# Fitting a minibinder to Geodermatophilus guanylate cyclase

The binder covers a mixed surface on guanylate cyclase from Geodermatophilus. Two target loops offer leucine, proline, valine and tryptophan side chains, bordered by acidic residues, and a nearby helix adds both charged and nonpolar patches. All structures and binding outcomes described here come from computation, and none has been measured.

Target sequence: MPELTLDAAVDLTRTGDVWVFRGASVADRAIQTLTNAPVNHVGMAVVLEDLPPLLWHAELGRSLPDVWTGQHQRGVQLHDLADAVRTWRHRYGQRAWLRQLVGPADDGGVTREMEDAVLRTIARLDGRPFPTTPGLARGWLTGRLRRGTSAETVYCAELVATTYTAMGLLDGRRPRNAYDPGSFWSGDDLRLLRGATLGPEIPVEVPAQRTR

Starting binder, 67 residues: DDDDADAADDPTPEARRALRQLRQMIREVERTGMKAIFDGVDFNLDLPKLSIRNQLKLIVKARRAMR

Co-folded model of the target and the binder:
Amino acid sequence: MPELTLDAAVDLTRTGDVWVFRGASVADRAIQTLTNAPVNHVGMAVVLEDLPPLLWHAELGRSLPDVWTGQHQRGVQLHDLADAVRTWRHRYGQRAWLRQLVGPADDGGVTREMEDAVLRTIARLDGRPFPTTPGLARGWLTGRLRRGTSAETVYCAELVATTYTAMGLLDGRRPRNAYDPGSFWSGDDLRLLRGATLGPEIPVEVPAQRTR
Amino acid sequence: DDDDADAADDPTPEARRALRQLRQMIREVERTGMKAIFDGVDFNLDLPKLSIRNQLKLIVKARRAMR
């Protein structure tokens, strides 16, 4: 896929689009191997009228304040999307890709009902400390948490899957921990309901530090 | 009141009053740069009366105005 500048990708993205992050460091490759997922992190775009795009995700970093609470904390949170992508590139060494959601609305986006479901999910989950469910996290993450940063990889995928389920895009009877970041990569044939699809990975160029 | 699509999300008179007041305060800060306007505002009391959509919109706009 042709590369987009960050500015172009920010203008293009819509609610439900998946943003995928992958690093090339030894630590990043180790996590990718141990989780059997080609990516380190995923999040979902939230794009409301009259606001800049936001990134909805679960992360262990405290580099950016949660938009909702204003606090620098770990866990489930909203960030300004462009700020998050720049931070992940420059601070965490992660490249970004955009997968556009083609949804059931007339313009190919999500319906107002689906957007409302996203907002209810945010209101329910935003600001939760990570990990919030030690028993579930322990049962799924024991093999992954032994390597340090694998918890973020698990929870970020669970969050996107939970949000997609609330939108009616995934079957609510399937366990949320059945999804990992690789589920949202194009090589993993993720089937969505409502006739929706995720598009190909579009690489996103992040300008060098100092905005050039 | 004179609100647009946002008012449809918050139909009660109490919610519409809160929405109108907070929007006016944000516009005043944007116009004047006087961040002290928010010193008398209790976002924890007024925001929960609003829909989630309007709470998020107001919070994001307020944070941008205060930069």
């Amino acid at each position: 896929m042709p590369e987009l500048t960050l500015d172009a990708a920010v203008d293009l993205t819509r609610t439900g689009d998946v943003w995928v992050f992958r690093g090339a460091s030894v630590a990043d490759r180790a996590i990718q191997t141990l989780t059997n997922a080609p990516v380190n992190h995923v999040g979902m775009a939230v794009v409301l009228e009259d606001l800049p795009p936001l990134l909805w995700h679960a992360e262990l970093g405290r580099s950016l304040p949660d938009v909702w609470t204003g606090q620098h904390q770990r866990g489930v949170q909203l960030h300004d999307l462009a700020d998050a992508v720049r931070t992940w590139r420059h601070r965490y060494g992660q490249r970004a890709w955009l997968r556009q959601l083609v949804g059931p609305a007339d313009d190919g986006g999500v319906t107002r009902e689906m957007e409302d479901a996203v907002l209810r999910t945010i209101a329910r989950l935003d600001g939760r400390p990570f990990p919030t469910t030690p028993g579930l996290a322990r049962g799924w993450l024991t093999g992954r948490l032994r390597r340090g940063t694998s918890a973020e990889t698990v929870y970020c995928a669970e969050l996107v899957a939970t949000t997609y389920t609330a939108m009616g895009l995934l079957d609510g009877r399937r366990p949320r921990n059945a999804y990992d970041p690789g589920s949202f990569w194009s090589g993993d044939d993720l089937r969505l309901l409502r006739g929706a699809t995720l598009g190909p990975e579009i690489p996103v160029e992040v300008p060098a530090q100092r905005t050039r | 009141d004179d609100d647009d699509a946002d008012a449809a999300d918050d139909p009660t008179p109490e919610a519409r009053r809160a929405l109108r007041q907070l929007r006016q305060m944000i516009r005043e800060v944007e116009r004047t740069g006087m961040k002290a306007i928010f010193d008398g505002v209790d976002f924890n009391l007024d925001l929960p009366k609003l829909s989630i959509r309007n709470q998020l919109k107001l919070i994001v706009k307020a944070r941008r105005a205060m930069r």

The binder meets this surface mainly through its fourth helix. Each mutant is compared with the baseline, the best design up to that point.

## The contact helix and its supporting fold

What does P48A/I59T do to the starting design?

Result: The pair is predicted to be very harmful. Binder Ile59 rests against target Trp68, while binder Pro48 lies in a loop without lasting target contact. The mutant cannot be placed reliably on the target. A looser loop or a smaller, more polar neighbor for the tryptophan could be responsible.

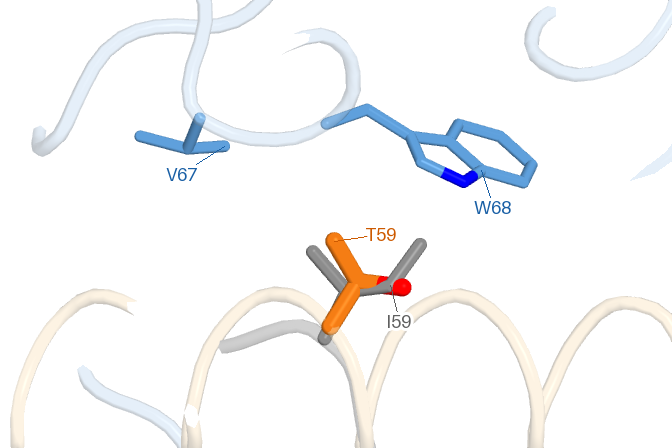
I59T beside target Val67 and Trp68, with the old side chain gray, the new one orange and target residues blue. Throughout, dashed lines are the polar contacts of just the one model drawn; the description keeps to bonds found in a majority of the models.

How does I52W/K57V fare?

Result: This mutant is also predicted to be very harmful. Binder Ile52 fits against target Leu119, Arg120 and Ala123, and binder Lys57 lies on target Leu51. No dependable binding arrangement emerges after the edits. Tryptophan may be too bulky here, or the short, branched valine may suit the helix poorly.

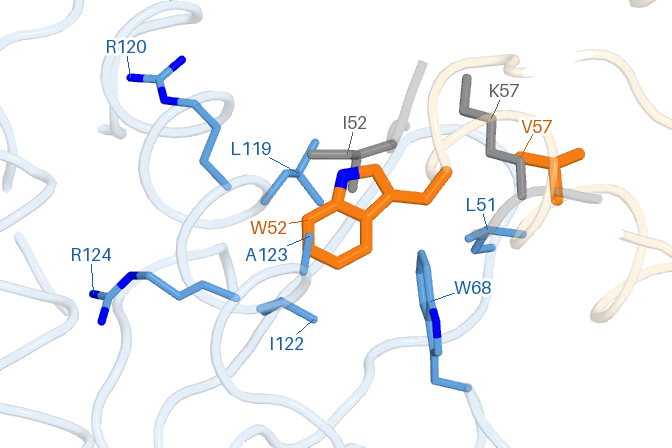
I52W/K57V overlaid on the baseline pose, near target Leu51, Trp68, Leu119, Arg120 and Ala123.

What follows from R53L/R63K?

Result: A strongly harmful effect is predicted. Binder Arg53 forms salt bridges with target Glu115 and Asp116, despite the like charge of target Arg112 nearby. Binder Arg63 hydrogen-bonds to the backbone of target Val67 and Trp68. Leucine has no charge and lysine offers fewer hydrogen-bonding options, so either might explain the mutant's uncertain placement.

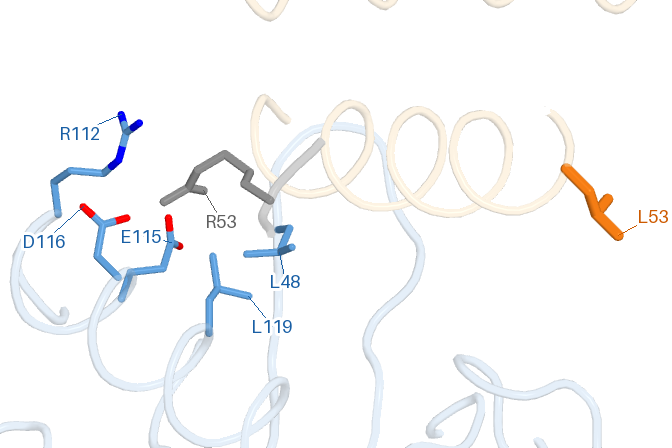
R53L overlaid on the baseline pose, near target Arg112, Glu115, Asp116 and Leu119.

What about D42L, in the binder's third helix?

Result: The edit is predicted to be severely harmful. Binder Asp42 has no persistent target partner, yet with leucine the model finds no convincing complex. The contacts do not explain why.

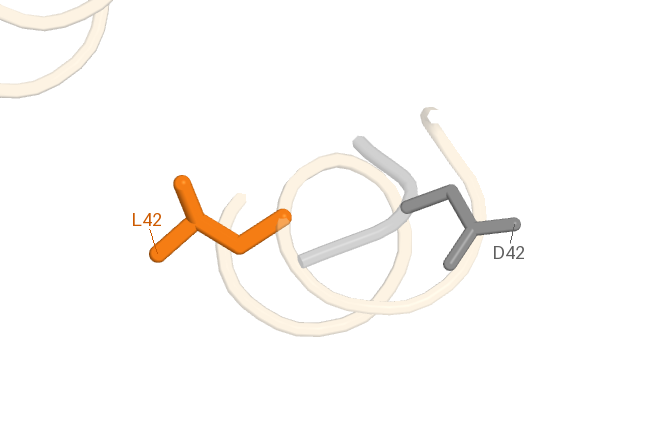
D42L overlaid on the baseline pose, with no target residue close enough to draw.

What happens with M34D/D42L?

Result: The combination is predicted to be helpful and becomes the baseline. Neither binder position holds a target contact before or after, and the only new proximity, binder Asp2 to target Asp50, pairs like charges. Since D42L alone fares badly, the loop edit M34D makes the difference when Leu42 is present, perhaps through the binder's own fold.

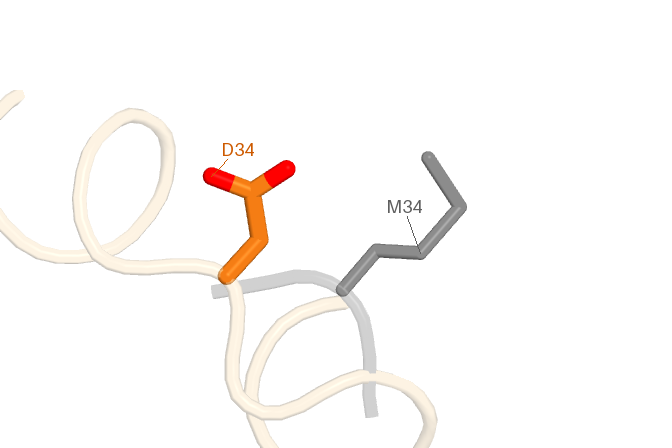
M34D, with no target residue close enough to draw.

How does the design respond to Q21L/D46L?

Result: These edits are predicted to be harmless but bring no gain, so the baseline stays. Binder Gln21 sits in the second helix and binder Asp46 in a loop. Neither they nor the replacement leucines engage the target consistently.

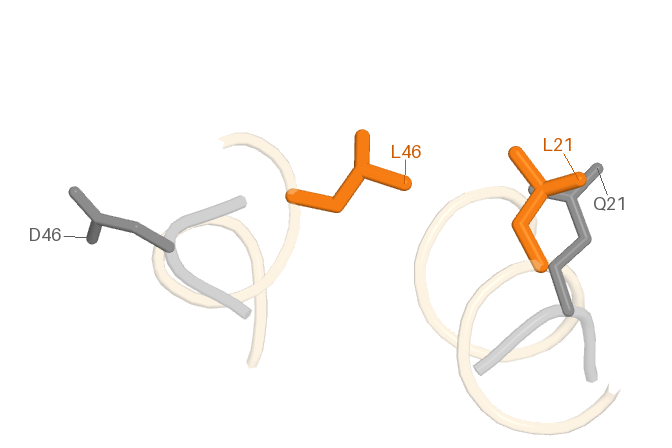
Q21L/D46L, with no target residue in drawing range.

## Around the target's tryptophan loop

What does I59T do by itself?

Result: On this baseline it is predicted to be harmful and is dropped. Binder Thr59 still leans on target Trp68. Binder Arg63, one turn along, gains contact with target Gly70 but loses its packing and backbone hydrogen bond with target Val67, a possible source of the cost. Binder Asp2 also leaves the vicinity of target Asp50.

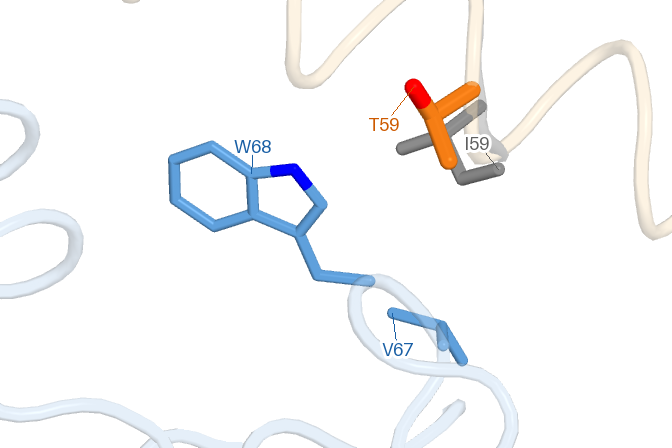
I59T beside target Val67 and Trp68.

What is the effect of I59L/R67Y?

Result: The prediction is that it is very harmful. In the baseline, binder Ile59 meets target Trp68, and the binder's terminal Arg67 forms a salt bridge with target Asp83. The mutant has no trustworthy pose. Tyrosine cannot keep that charge pair and leucine reshapes the packing surface, but their effects cannot be separated.

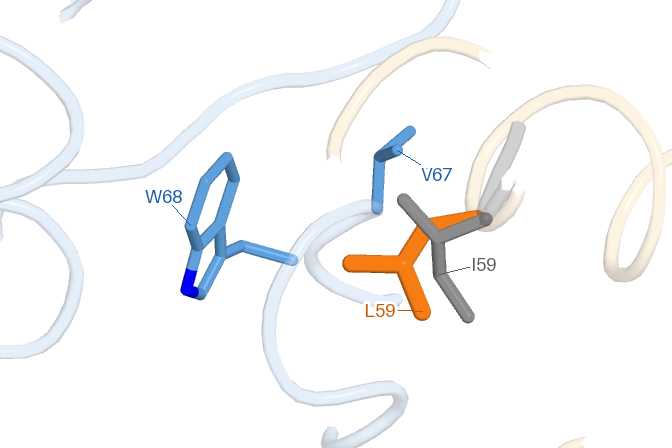
I59L beside target Val67 and Trp68.

How does Q55N/R63T compare?

Result: It is predicted to be highly harmful. Binder Gln55 only grazes target Trp68, whereas binder Arg63 bonds to the backbone of target Val67 and Trp68. With both side chains shortened, placement becomes unreliable. Threonine probably cannot reach that backbone, although Q55N may contribute.

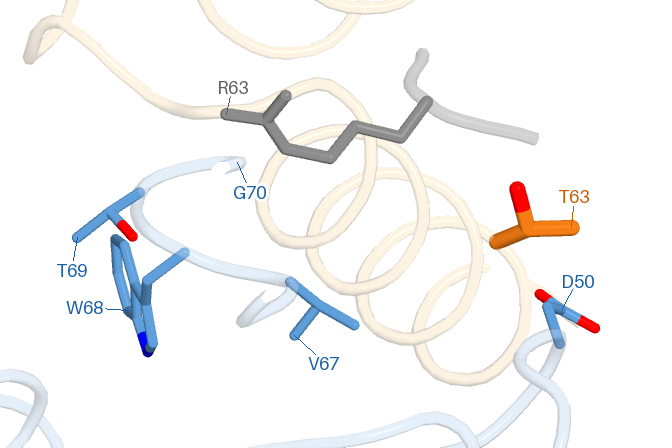
R63T overlaid on the baseline pose, near target Val67, Trp68, Thr69 and Gly70.

## The acidic rim and the binder's loops

What comes of D2E?

Result: This edit is predicted to be harmless, with no advantage, and is not kept. Binder Asp2 lies near the like charge of target Asp50, while the longer glutamate has no regular target contact. That repulsion apparently costs little.

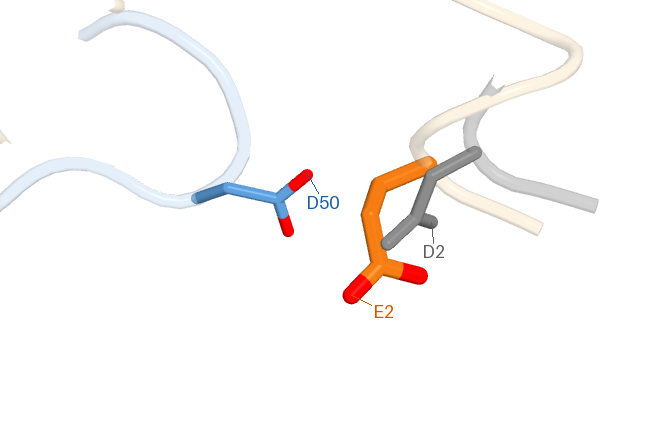
D2E with target Asp50.

What does L45P do in the loop before the contact helix?

Result: L45P is predicted to be helpful and joins the baseline. Neither leucine nor proline at this binder position keeps contact with the target, so the interface offers no direct explanation. Proline restricts backbone motion and might steady the loop.

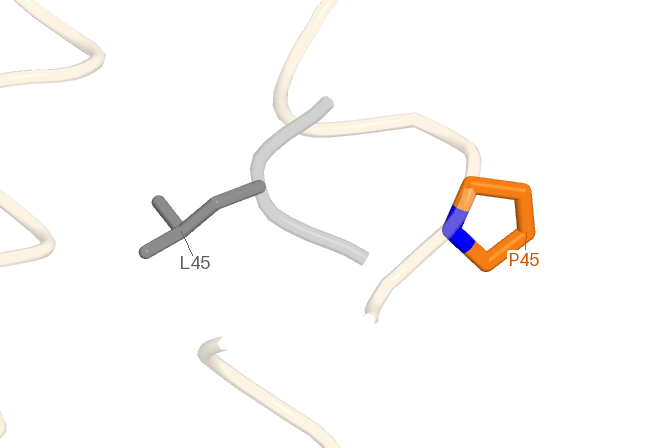
L45P with the old binder overlaid on the new pose and no target residue in drawing range.

Where does K57Y/R64M leave the design?

Result: The pair is predicted to be harmless, about level with the baseline, and is not adopted. Binder Tyr57 keeps the contact with target Leu51 and adds packing and a hydrogen bond to target Asp50. Binder Met64 rests on target Pro52, as arginine does. Binder Lys61 gains a salt bridge and a backbone hydrogen bond with target Asp50. Added polar contacts need not pay off, perhaps because they replace bonds to water.

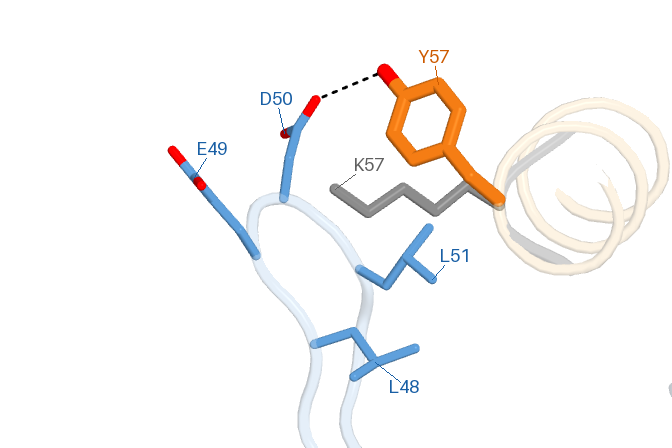
K57Y beside target Leu48, Glu49, Asp50 and Leu51.

## Where the contact helix spans both target loops

What happens with G40A/I59T?

Result: Together the edits are predicted to be helpful, and both are carried forward. Binder position 40 stays off the interface, and binder Thr59 retains the contact with target Trp68. Binder Lys57 gains a hydrogen bond to the backbone of target Glu49, binder Arg63 meets target Gly70, and binder Asp6 approaches the like-charged target Asp50.

Alanine favors helices more than glycine does and may firm up the third helix. However, the earlier I59T mutants also lack Pro45, so the credit cannot go to G40A alone.

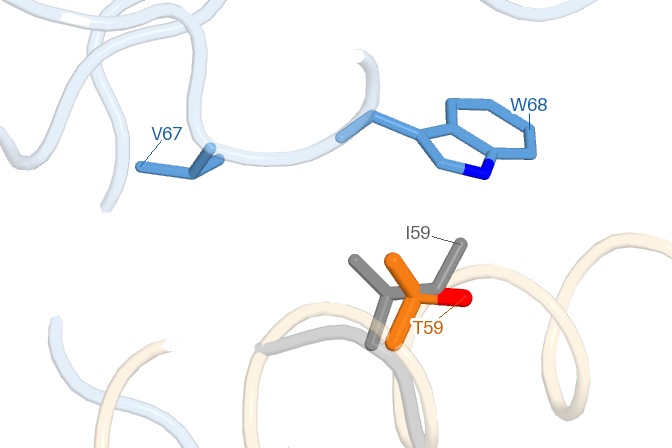
I59T with target Val67 and Trp68.

How does A5N/R63P perform?

Result: This mutant is predicted to be severely harmful. Binder Ala5 just brushes target Glu49, while binder Arg63 now bonds to the backbone of target Val67, Trp68 and Thr69. The edited binder finds no clear seat. Proline cannot donate those bonds and tends to disrupt helices, a plausible cause, though A5N is not tested separately.

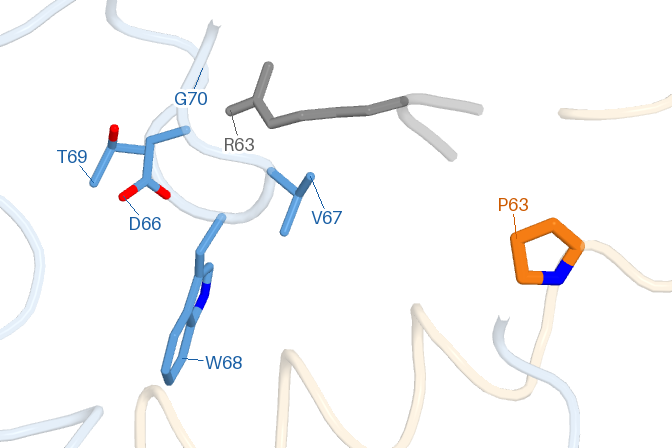
R63P overlaid on the baseline pose, beside the target loop from Asp66 to Gly70.

What does Q55Y/K57F bring?

Result: The predicted effect is very harmful. Binder Gln55 lightly touches target Trp68, and binder Lys57 contacts target Leu51 and the backbone of target Glu49. The mutant's position is unresolved. Phenylalanine lacks lysine's hydrogen-bonding group, and tyrosine at 55 might crowd its surroundings. A ring at 57 is unlikely to be the whole explanation, since K57Y/R64M is tolerated.

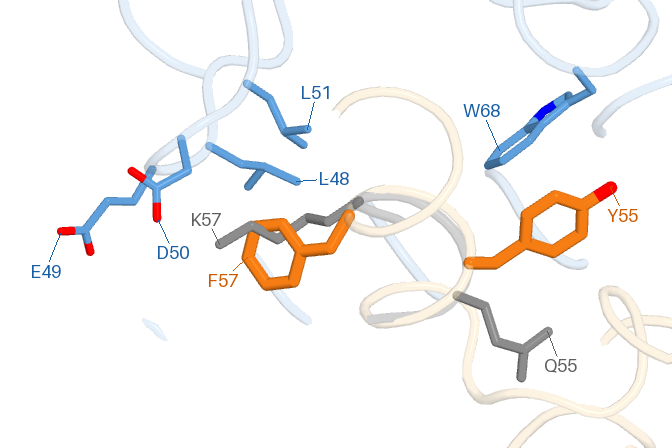
Q55Y/K57F near target Glu49, Asp50, Leu51 and Trp68.

## The interface edge and the helices behind it

What is the outcome of A5D/V41I?

Result: It is predicted to be harmless, leaving the baseline in place. Binder Asp5 puts a negative charge near target Glu49, which alanine only skims, while binder position 41 has no lasting target contact either way. Binder Asp6 moves away from target Asp50, and binder Arg67 loses its salt bridge with target Asp83. These changes may be minor or may offset each other.

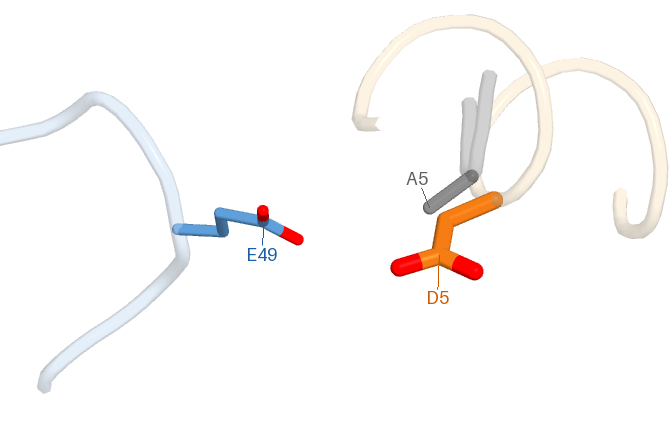
A5D beside target Glu49.

What about Q21E/R23K, in the binder's second helix?

Result: The edits are predicted to be harmless and are not retained. Neither the old nor the new side chains hold on to the target, which probably explains why the added negative charge changes so little.

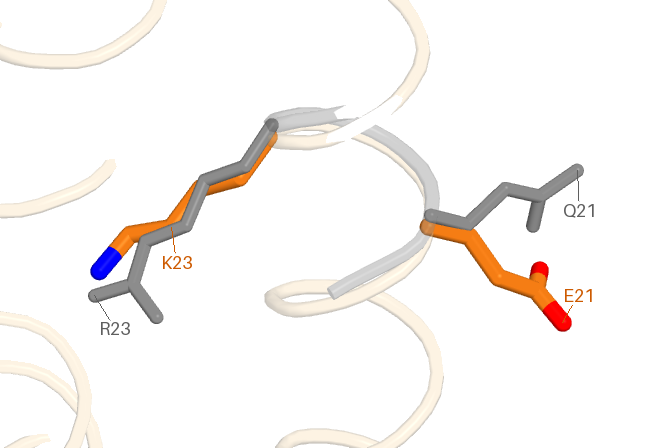
Q21E/R23K, with no target residue close enough to draw.

How does A5D/I37A fare?

Result: Predicted to be harmless, this mutant roughly matches the baseline without replacing it. Binder Asp5 again neighbors target Glu49, and binder position 37 remains off the interface. Binder Lys61 gains a salt bridge with target Asp50. This may compensate as binder Arg63 loses its backbone bond to target Val67 and binder Arg67 its bridge to target Asp83.

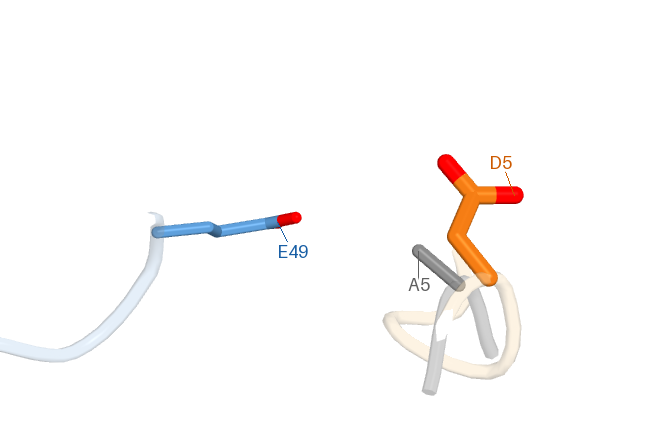
A5D with target Glu49.

## The whole interface

The best design carries M34D/G40A/D42L/L45P/I59T. It is predicted to be far better than the start, and its interface is modelled with confidence.

Its sequence: DDDDADAADDPTPEARRALRQLRQMIREVERTGDKAIFDAVLFNPDLPKLSIRNQLKLTVKARRAMR

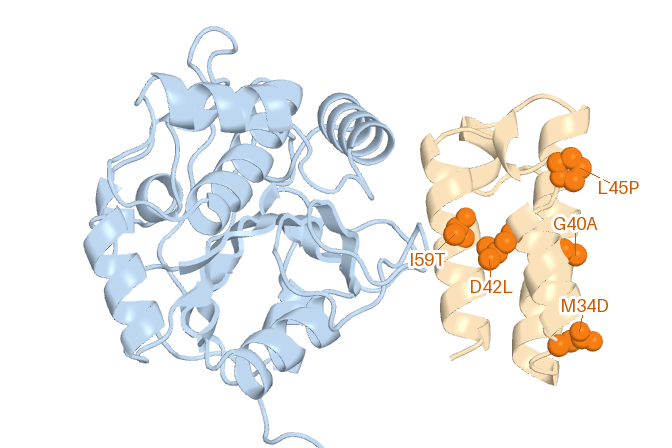
The whole final complex, with the target pale blue, the binder pale orange and side chains that differ from the start as orange spheres.

The predictions favor a helix with a nonpolar center: binder Ile52 against target Leu119, Arg120 and Ala123, binder Leu56 against target Trp68 and Leu78, and binder Val60 against target Leu51 and Val67. Positions 56 and 60 are never edited, so their roles are inferred from contacts alone. At binder position 59, isoleucine suits target Trp68, as does threonine in some backgrounds.

Around that center, the models favor long, basic side chains. Binder Arg53 pairs with target Glu115 and Asp116, binder Arg63 grips the tryptophan loop's backbone, and binder Lys57 and Lys61 lie on target Leu51. Binder Arg64 and Arg67 reach target Asp80 and Asp83, respectively, though those bridges appear dispensable. Binder Asp9 supplies the opposite charge for target Arg112.

The predictions argue against replacing binder Arg63, since every mutant that does so fares much worse, though always with a second edit. They also counsel caution with a bulky residue at binder position 52, an uncharged one at 53, or rings at both 55 and 57. Four of the five retained edits have no lasting target contact, which suggests preserving the binding face while tuning the fold behind it, and judging each edit together with the others it accompanies.